# Nanobody mutants modelled against a DUF928 domain-containing protein

The target is a DUF928 domain-containing protein from Oscillatoriales.

Target sequence: MTPALLVFLATGWLEAGLLGNLVPRVVEGNSGRSPQPHQIQKQLNPVASDTVARFDPPDRGAPEGDVVDAAGTRGKCPQDALQPNPPLTVLVPRVTPDARDWAFTVSPRPTFWVYVPETVASEGLFVVRDRQWNDIYRQEVALPESGILELQLPDTVEELALEEDYRWQFAVICPPDGTGAPREVVAQGWVRRVEPTPSLIDQLQQQPERDRPLVYGQNGIWYESLSGLAHQRQATPDDPQLQQRWQDFLESAGLAEFSEFSLVN

Starting nanobody (numbered sequentially, not by an antibody scheme): QVQLVESGGGLVQPGGSLRLSCAASGFTIEEYMMTWVRQAPGKGPEWIAVIDLDGYTFRTDSTKGRFTISRDNAKNTLYLQMTSLKPEDTALYYCAKQSVLRGWEEYRGPGTQVTVSS

All structures and binding outcomes here are computational predictions, and none has experimental support.

## 1. Y32D, S99N, R102L

In the starting binder, the first baseline, Tyr32 grazes target Arg183, Ser99 hydrogen-bonds to target Glu184, and Arg102 rests on target Ala181. Set against this baseline, the mutant's predicted binding is inferior, and it is dropped. Asp32 has no steady partner, while Asn99 and Leu102 make only glancing contacts. Losing the serine's hydrogen bond may contribute.

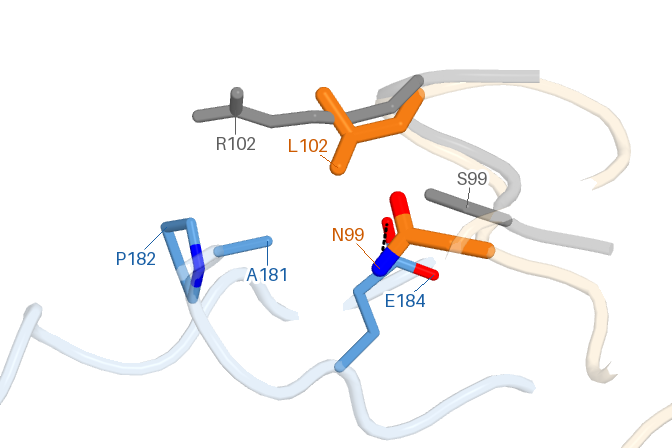
R102L and S99N near target Ala181, Pro182 and Glu184, with old side chains gray, new ones orange and target residues blue. Here and below, any dashes link polar atoms that lie close in one sampled model; the text follows the consensus of the predictions, so the two can differ.

## 2. F58I, Q98F, Y107Q

Binder Phe58 lies against target Gly65, Arg167 and Trp190; Gln98 brushes target Arg129 and Trp133, and Tyr107 brushes target Ala181. The predicted effect on binding is neutral, so the baseline stays. Ile58 retains only target Trp190, Phe98 meets target Trp133, and Gln107 has no lasting contact. Packing gains and losses may cancel.

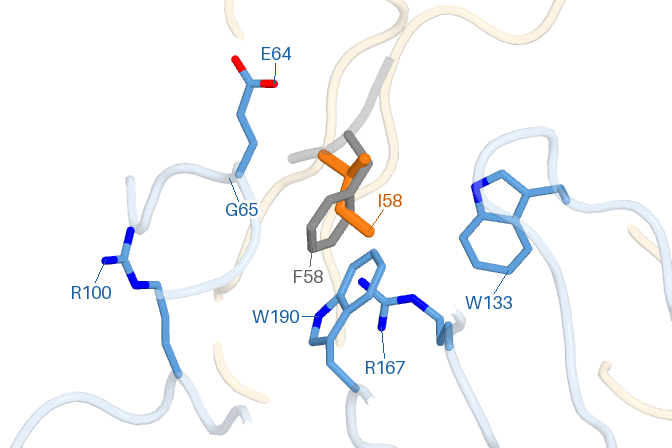
F58I beside target Gly65, Arg167 and Trp190.

## 3. F58K, Q98D

Charges replace binder Phe58, which contacts target Gly65, Arg167 and Trp190, and Gln98, which skims target Arg129 and Trp133. The mutant is predicted to associate far more readily and becomes the baseline. Lys58 keeps target Trp190 and forms salt bridges with target Asp101 and Asp165. Asp98 pairs with target Arg167 and hydrogen-bonds to target Gln169. Charge complementarity probably explains the gain, though neither change is tested alone.

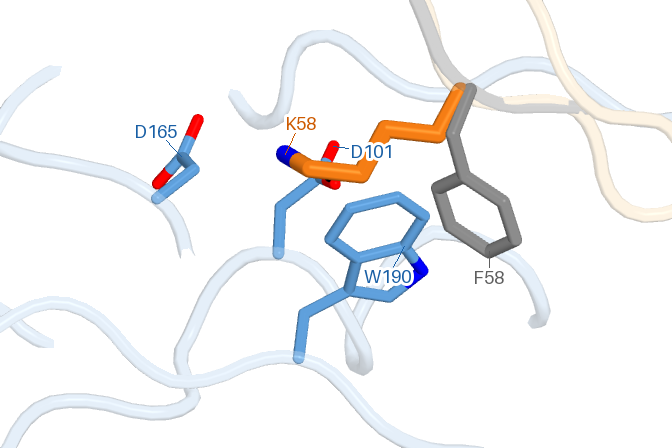
F58K near target Asp101, Asp165 and Trp190, with the old binder laid onto the new pose.

## 4. E31D, V100L

Binder Glu31 grazes target Thr73, while Val100 in CDR3 sits on target strand residues Leu125, Val127, Gln169, Ala171 and Val186. The pair amounts to a predicted setback and is discarded. Asp31 gains a salt bridge with target Arg183, but Leu100 loses target Leu125 and Ala171. In this pose, the longer leucine may fit the largely hydrophobic patch less closely.

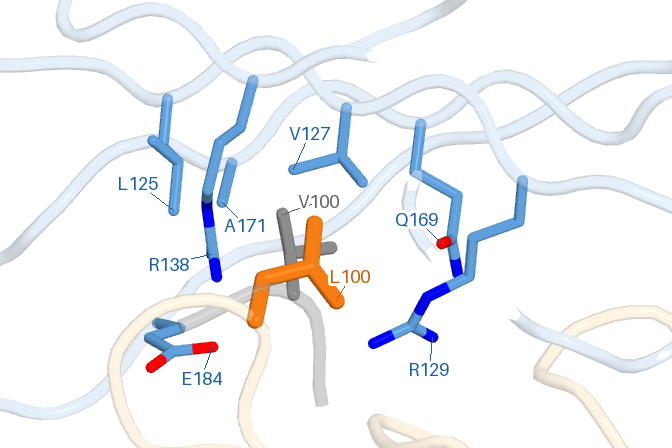
V100L among target Leu125, Val127, Gln169 and Ala171.

## 5. E31D, Y32F, L53M

Binder Glu31 skims target Thr73, and Tyr32 has no steady partner. Binder Leu53 shares a backbone hydrogen bond with target Gly72 and contacts target Thr73 and Arg74. These changes yield a binder expected to grip less firmly than the baseline, which stands. Asp31 and Phe32 are unengaged, and Met53 keeps only target Arg74. Backbone bonds to target Asp66, Val68 and Gly72 disappear, suggesting that CDR2 loosens from this loop.

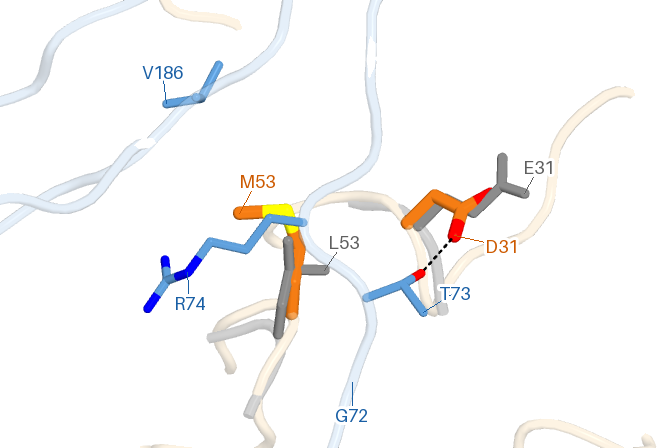
L53M and E31D near target Gly72, Thr73 and Arg74.

## 6. L53V, Y56F, R59P

Binder Leu53 lies along target Gly72 to Arg74. Tyr56 contacts target Gly65, Pro97, Asp98 and Arg100 and hydrogen-bonds to target Asp101, while Arg59 bonds to the backbone of target Glu64. Compared with the baseline, modelled binding is inferior, and nothing is kept. Val53 and Pro59 hardly reach the target, and Phe56 meets target Arg100 and Trp190. The loss of several CDR2 hydrogen bonds is a plausible cause.

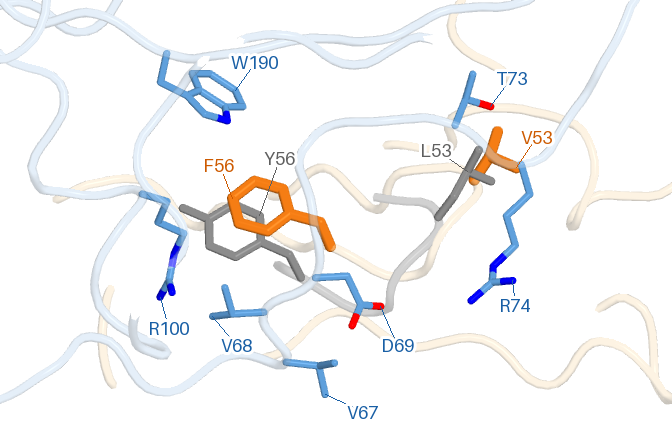
Y56F and L53V near target Thr73, Arg74, Arg100 and Trp190.

## 7. M33A, V100L, W104F

Binder Met33 contacts target Val186, Ala187 and Gln188, Val100 covers the patch around target Val127, and Trp104 leans on target Trp133. The computed effect is favorable for binding, making this mutant the baseline. The pose shifts: binder Ala33, Val50 and Phe104 meet target Trp133, and binder Glu30 and Tyr32 hydrogen-bond to the target backbone at Thr73 and Glu184, respectively. Leu100 makes the same contacts as in mutant 4, so the gain may come from smaller side chains at 33 and 104 letting the binder reseat.

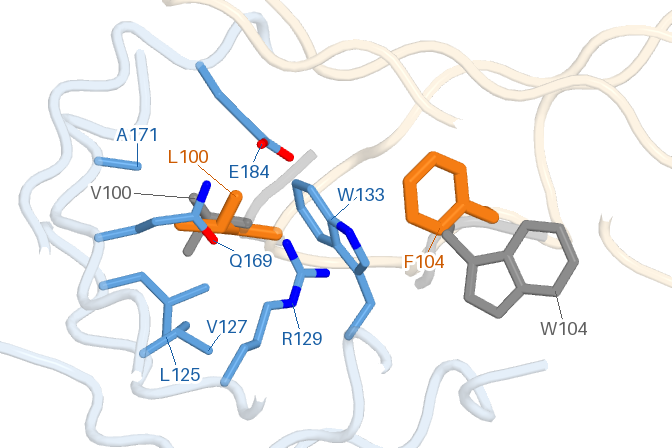
V100L and W104F near target Val127, Trp133 and Gln169.

## 8. L53F, D98G, L100Y

Binder Leu53 now rests on target Val186 and Gln188, Asp98 pairs with target Arg129, and Leu100 covers target Val127, Gln169 and Val186. The mutant is modelled to associate far less readily than the baseline and is dropped. No reliable pose emerges, so its contacts are unknown. Crowding by two aromatic rings and removal of a salt bridge are possible causes.

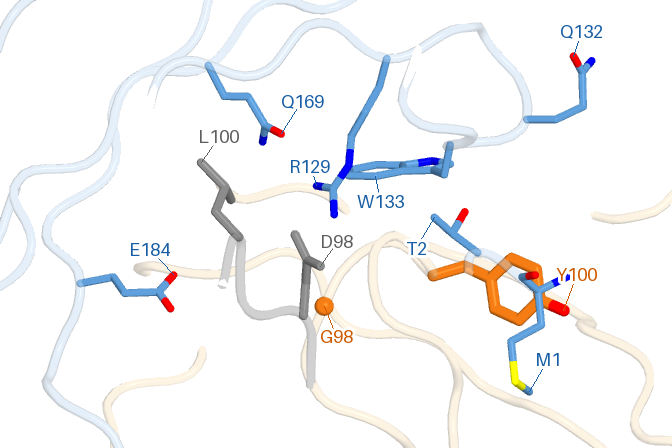
L100Y and D98G laid onto the baseline pose, near target Arg129, Trp133 and Gln169.

## 9. Y32D, G103Y

Binder Tyr32 lies against target Glu184 and bonds to its backbone, while Gly103 grazes target Arg129. The prediction is a large setback, leaving the baseline in place. In a shifted pose, Tyr103 reaches target Ala181 and Pro182, but Asp32 scarcely meets target Glu184. A short, acidic side chain is probably a poor substitute for tyrosine beside a glutamate.

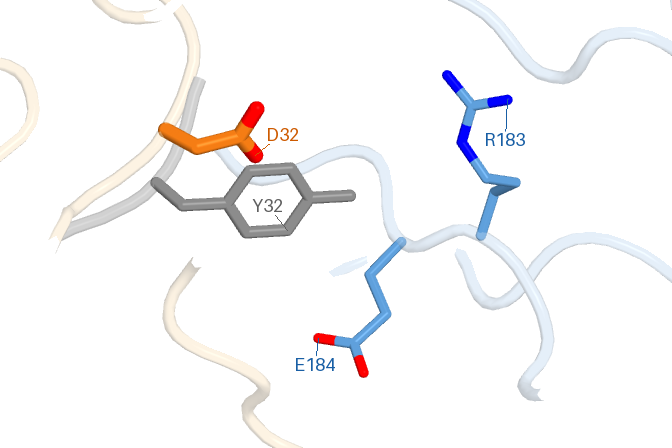
Y32D beside target Arg183 and Glu184.

## 10. D54L, F104Y

Binder Asp54 hydrogen-bonds to target Gln188, and Phe104 rests on target Trp133. The resulting binder is predicted to grip far less firmly than the baseline and is set aside. Leu54 contacts target Asp101 instead, with its backbone bonded to target Arg100, and Tyr104 only skims the tryptophan. Losing the glutamine bond, the aromatic packing or both may be responsible.

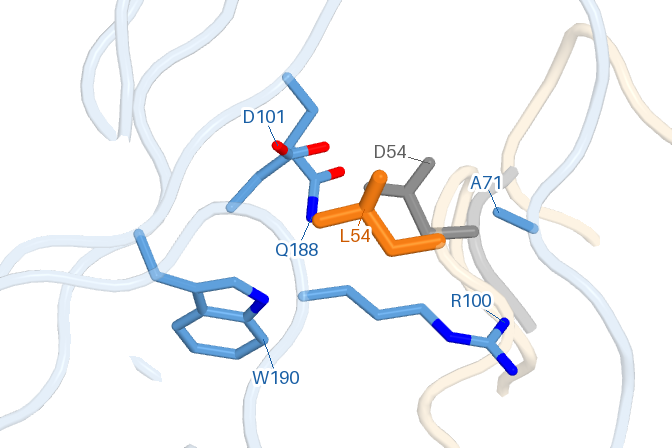
D54L near target Arg100, Asp101 and Gln188.

## 11. D52W, T57W, L100Q

Binder Asp52 forms a salt bridge with target Arg167, bonds to target Gln188 and touches target Trp133. Thr57 pairs backbones with target Asp66, and Leu100 covers target Val127, Gln169 and Val186. Against the baseline, predicted binding is far inferior, and the mutant is discarded. It cannot be placed with confidence. Bulk in place of charge at 52, or a polar amide on the hydrophobic patch, could be to blame.

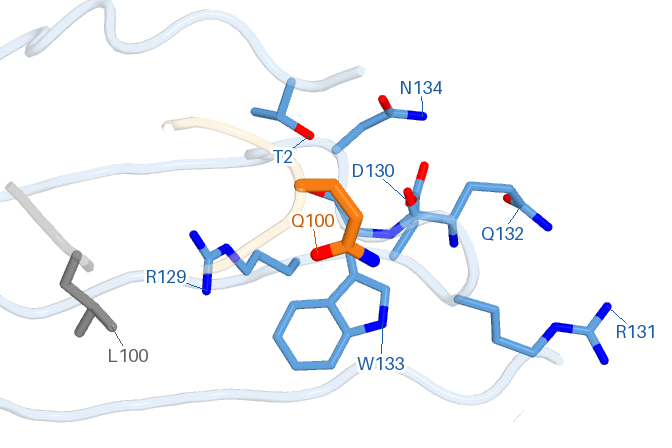
L100Q laid onto the baseline pose, with target Arg129, Gln132 and Trp133.

## 12. D52N, L53Y

Binder Asp52 engages target Trp133, Arg167 and Gln188, while Leu53 contacts target Val186 and Gln188. The modelled effect is strongly unfavorable for binding, and the baseline remains. There is no trustworthy pose to interpret, but asparagine lacks the charge for a salt bridge, and tyrosine may be too large at 53.

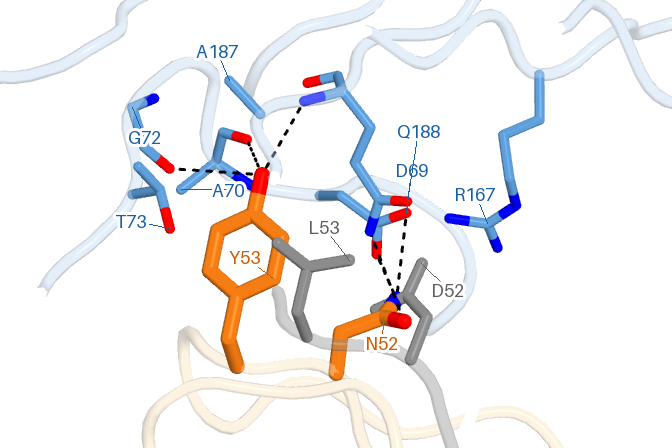
L53Y and D52N with target Gly72, Arg167 and Gln188.

## 13. Y32N, Y56E, S99N

Binder Tyr32 and Ser99 both hydrogen-bond to target Glu184, and Tyr56 lies against target Val67, Arg100 and Trp190. The mutant is expected to associate far less readily than the baseline and is not kept. Glu56 forms salt bridges with target Arg100 and Arg131, and Asn99 keeps its bond, but Asn32 disengages. The pose shifts, breaking links to target Asp66 and Arg183, and these losses apparently outweigh the new ion pairs.

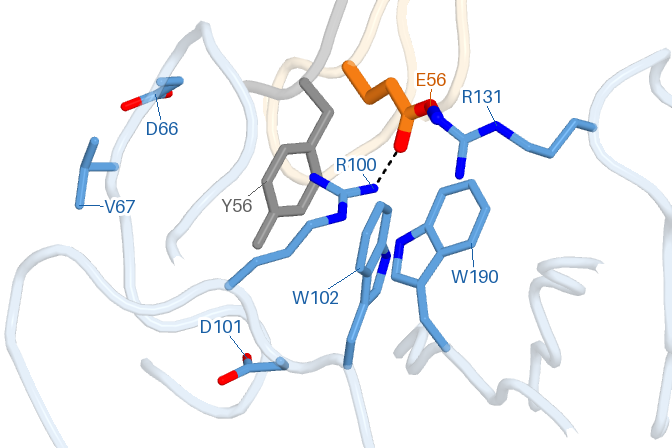
Y56E near target Val67, Arg100, Arg131 and Trp190.

## 14. L53F, L100V

Binder Leu53 touches target Val186 and Gln188, and Leu100 touches target Val127, Gln169 and Val186. Overall, this is a large predicted setback, and the baseline holds. Val100 regains target Leu125 and Ala171, while Phe53 moves to target Gly72 and Arg74. Binder Glu30 and Tyr32 lose their bonds to the target backbone. The phenylalanine may displace the neighbouring loops, although its effect is not isolated.

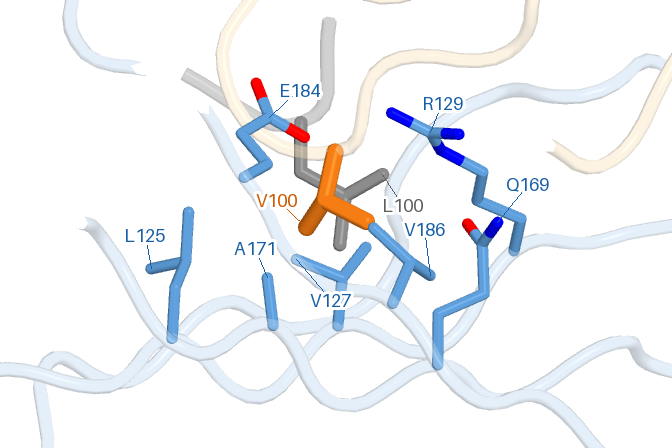
L100V among target Leu125, Val127, Ala171 and Val186.

## The resulting design and what the predictions favor

The best design is mutant 7, which carries M33A, F58K, Q98D, V100L and W104F. Its interface is modelled with confidence, and its predicted binding is far better than that of the starting nanobody.

Final sequence: QVQLVESGGGLVQPGGSLRLSCAASGFTIEEYAMTWVRQAPGKGPEWIAVIDLDGYTKRTDSTKGRFTISRDNAKNTLYLQMTSLKPEDTALYYCAKDSLLRGFEEYRGPGTQVTVSS

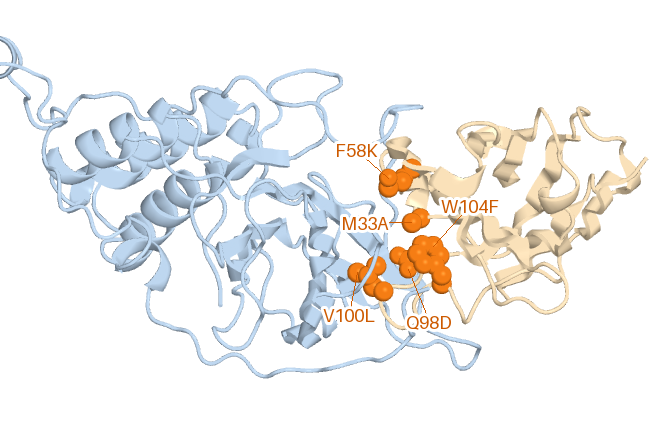
The final complex, with the target pale blue, the binder pale orange and side chains that differ from the start as orange spheres.

Because every mutant combines changes, preferences at single positions are inferences. The predictions favor acidic binder residues at 52 and 98, facing target Arg167 and Arg129. Binder Lys58 arrives with Asp98 in the largest gain, although its salt bridges are not among the final contacts.

They also favor aliphatic side chains at binder 100 and 101 on the target's strands, with backbone bonds to target Glu184. Target Trp133 is well served by a small residue at binder 33 together with Trp47, Val50 and Phe104. Binder Tyr32 suits target Glu184, and binder Leu53 and Asp54 suit the surface around target Gln188. Binder Gly55 and Thr57 pair backbones with target Val68 and Asp66, while Tyr56 between them meets target Trp190.

The predictions disfavor mutants that replace binder Leu53, especially with an aromatic residue, remove the acids at 52 or 54, or put a short polar residue at 32. Added salt bridges do not appear to compensate when the surrounding packing and backbone bonds are lost.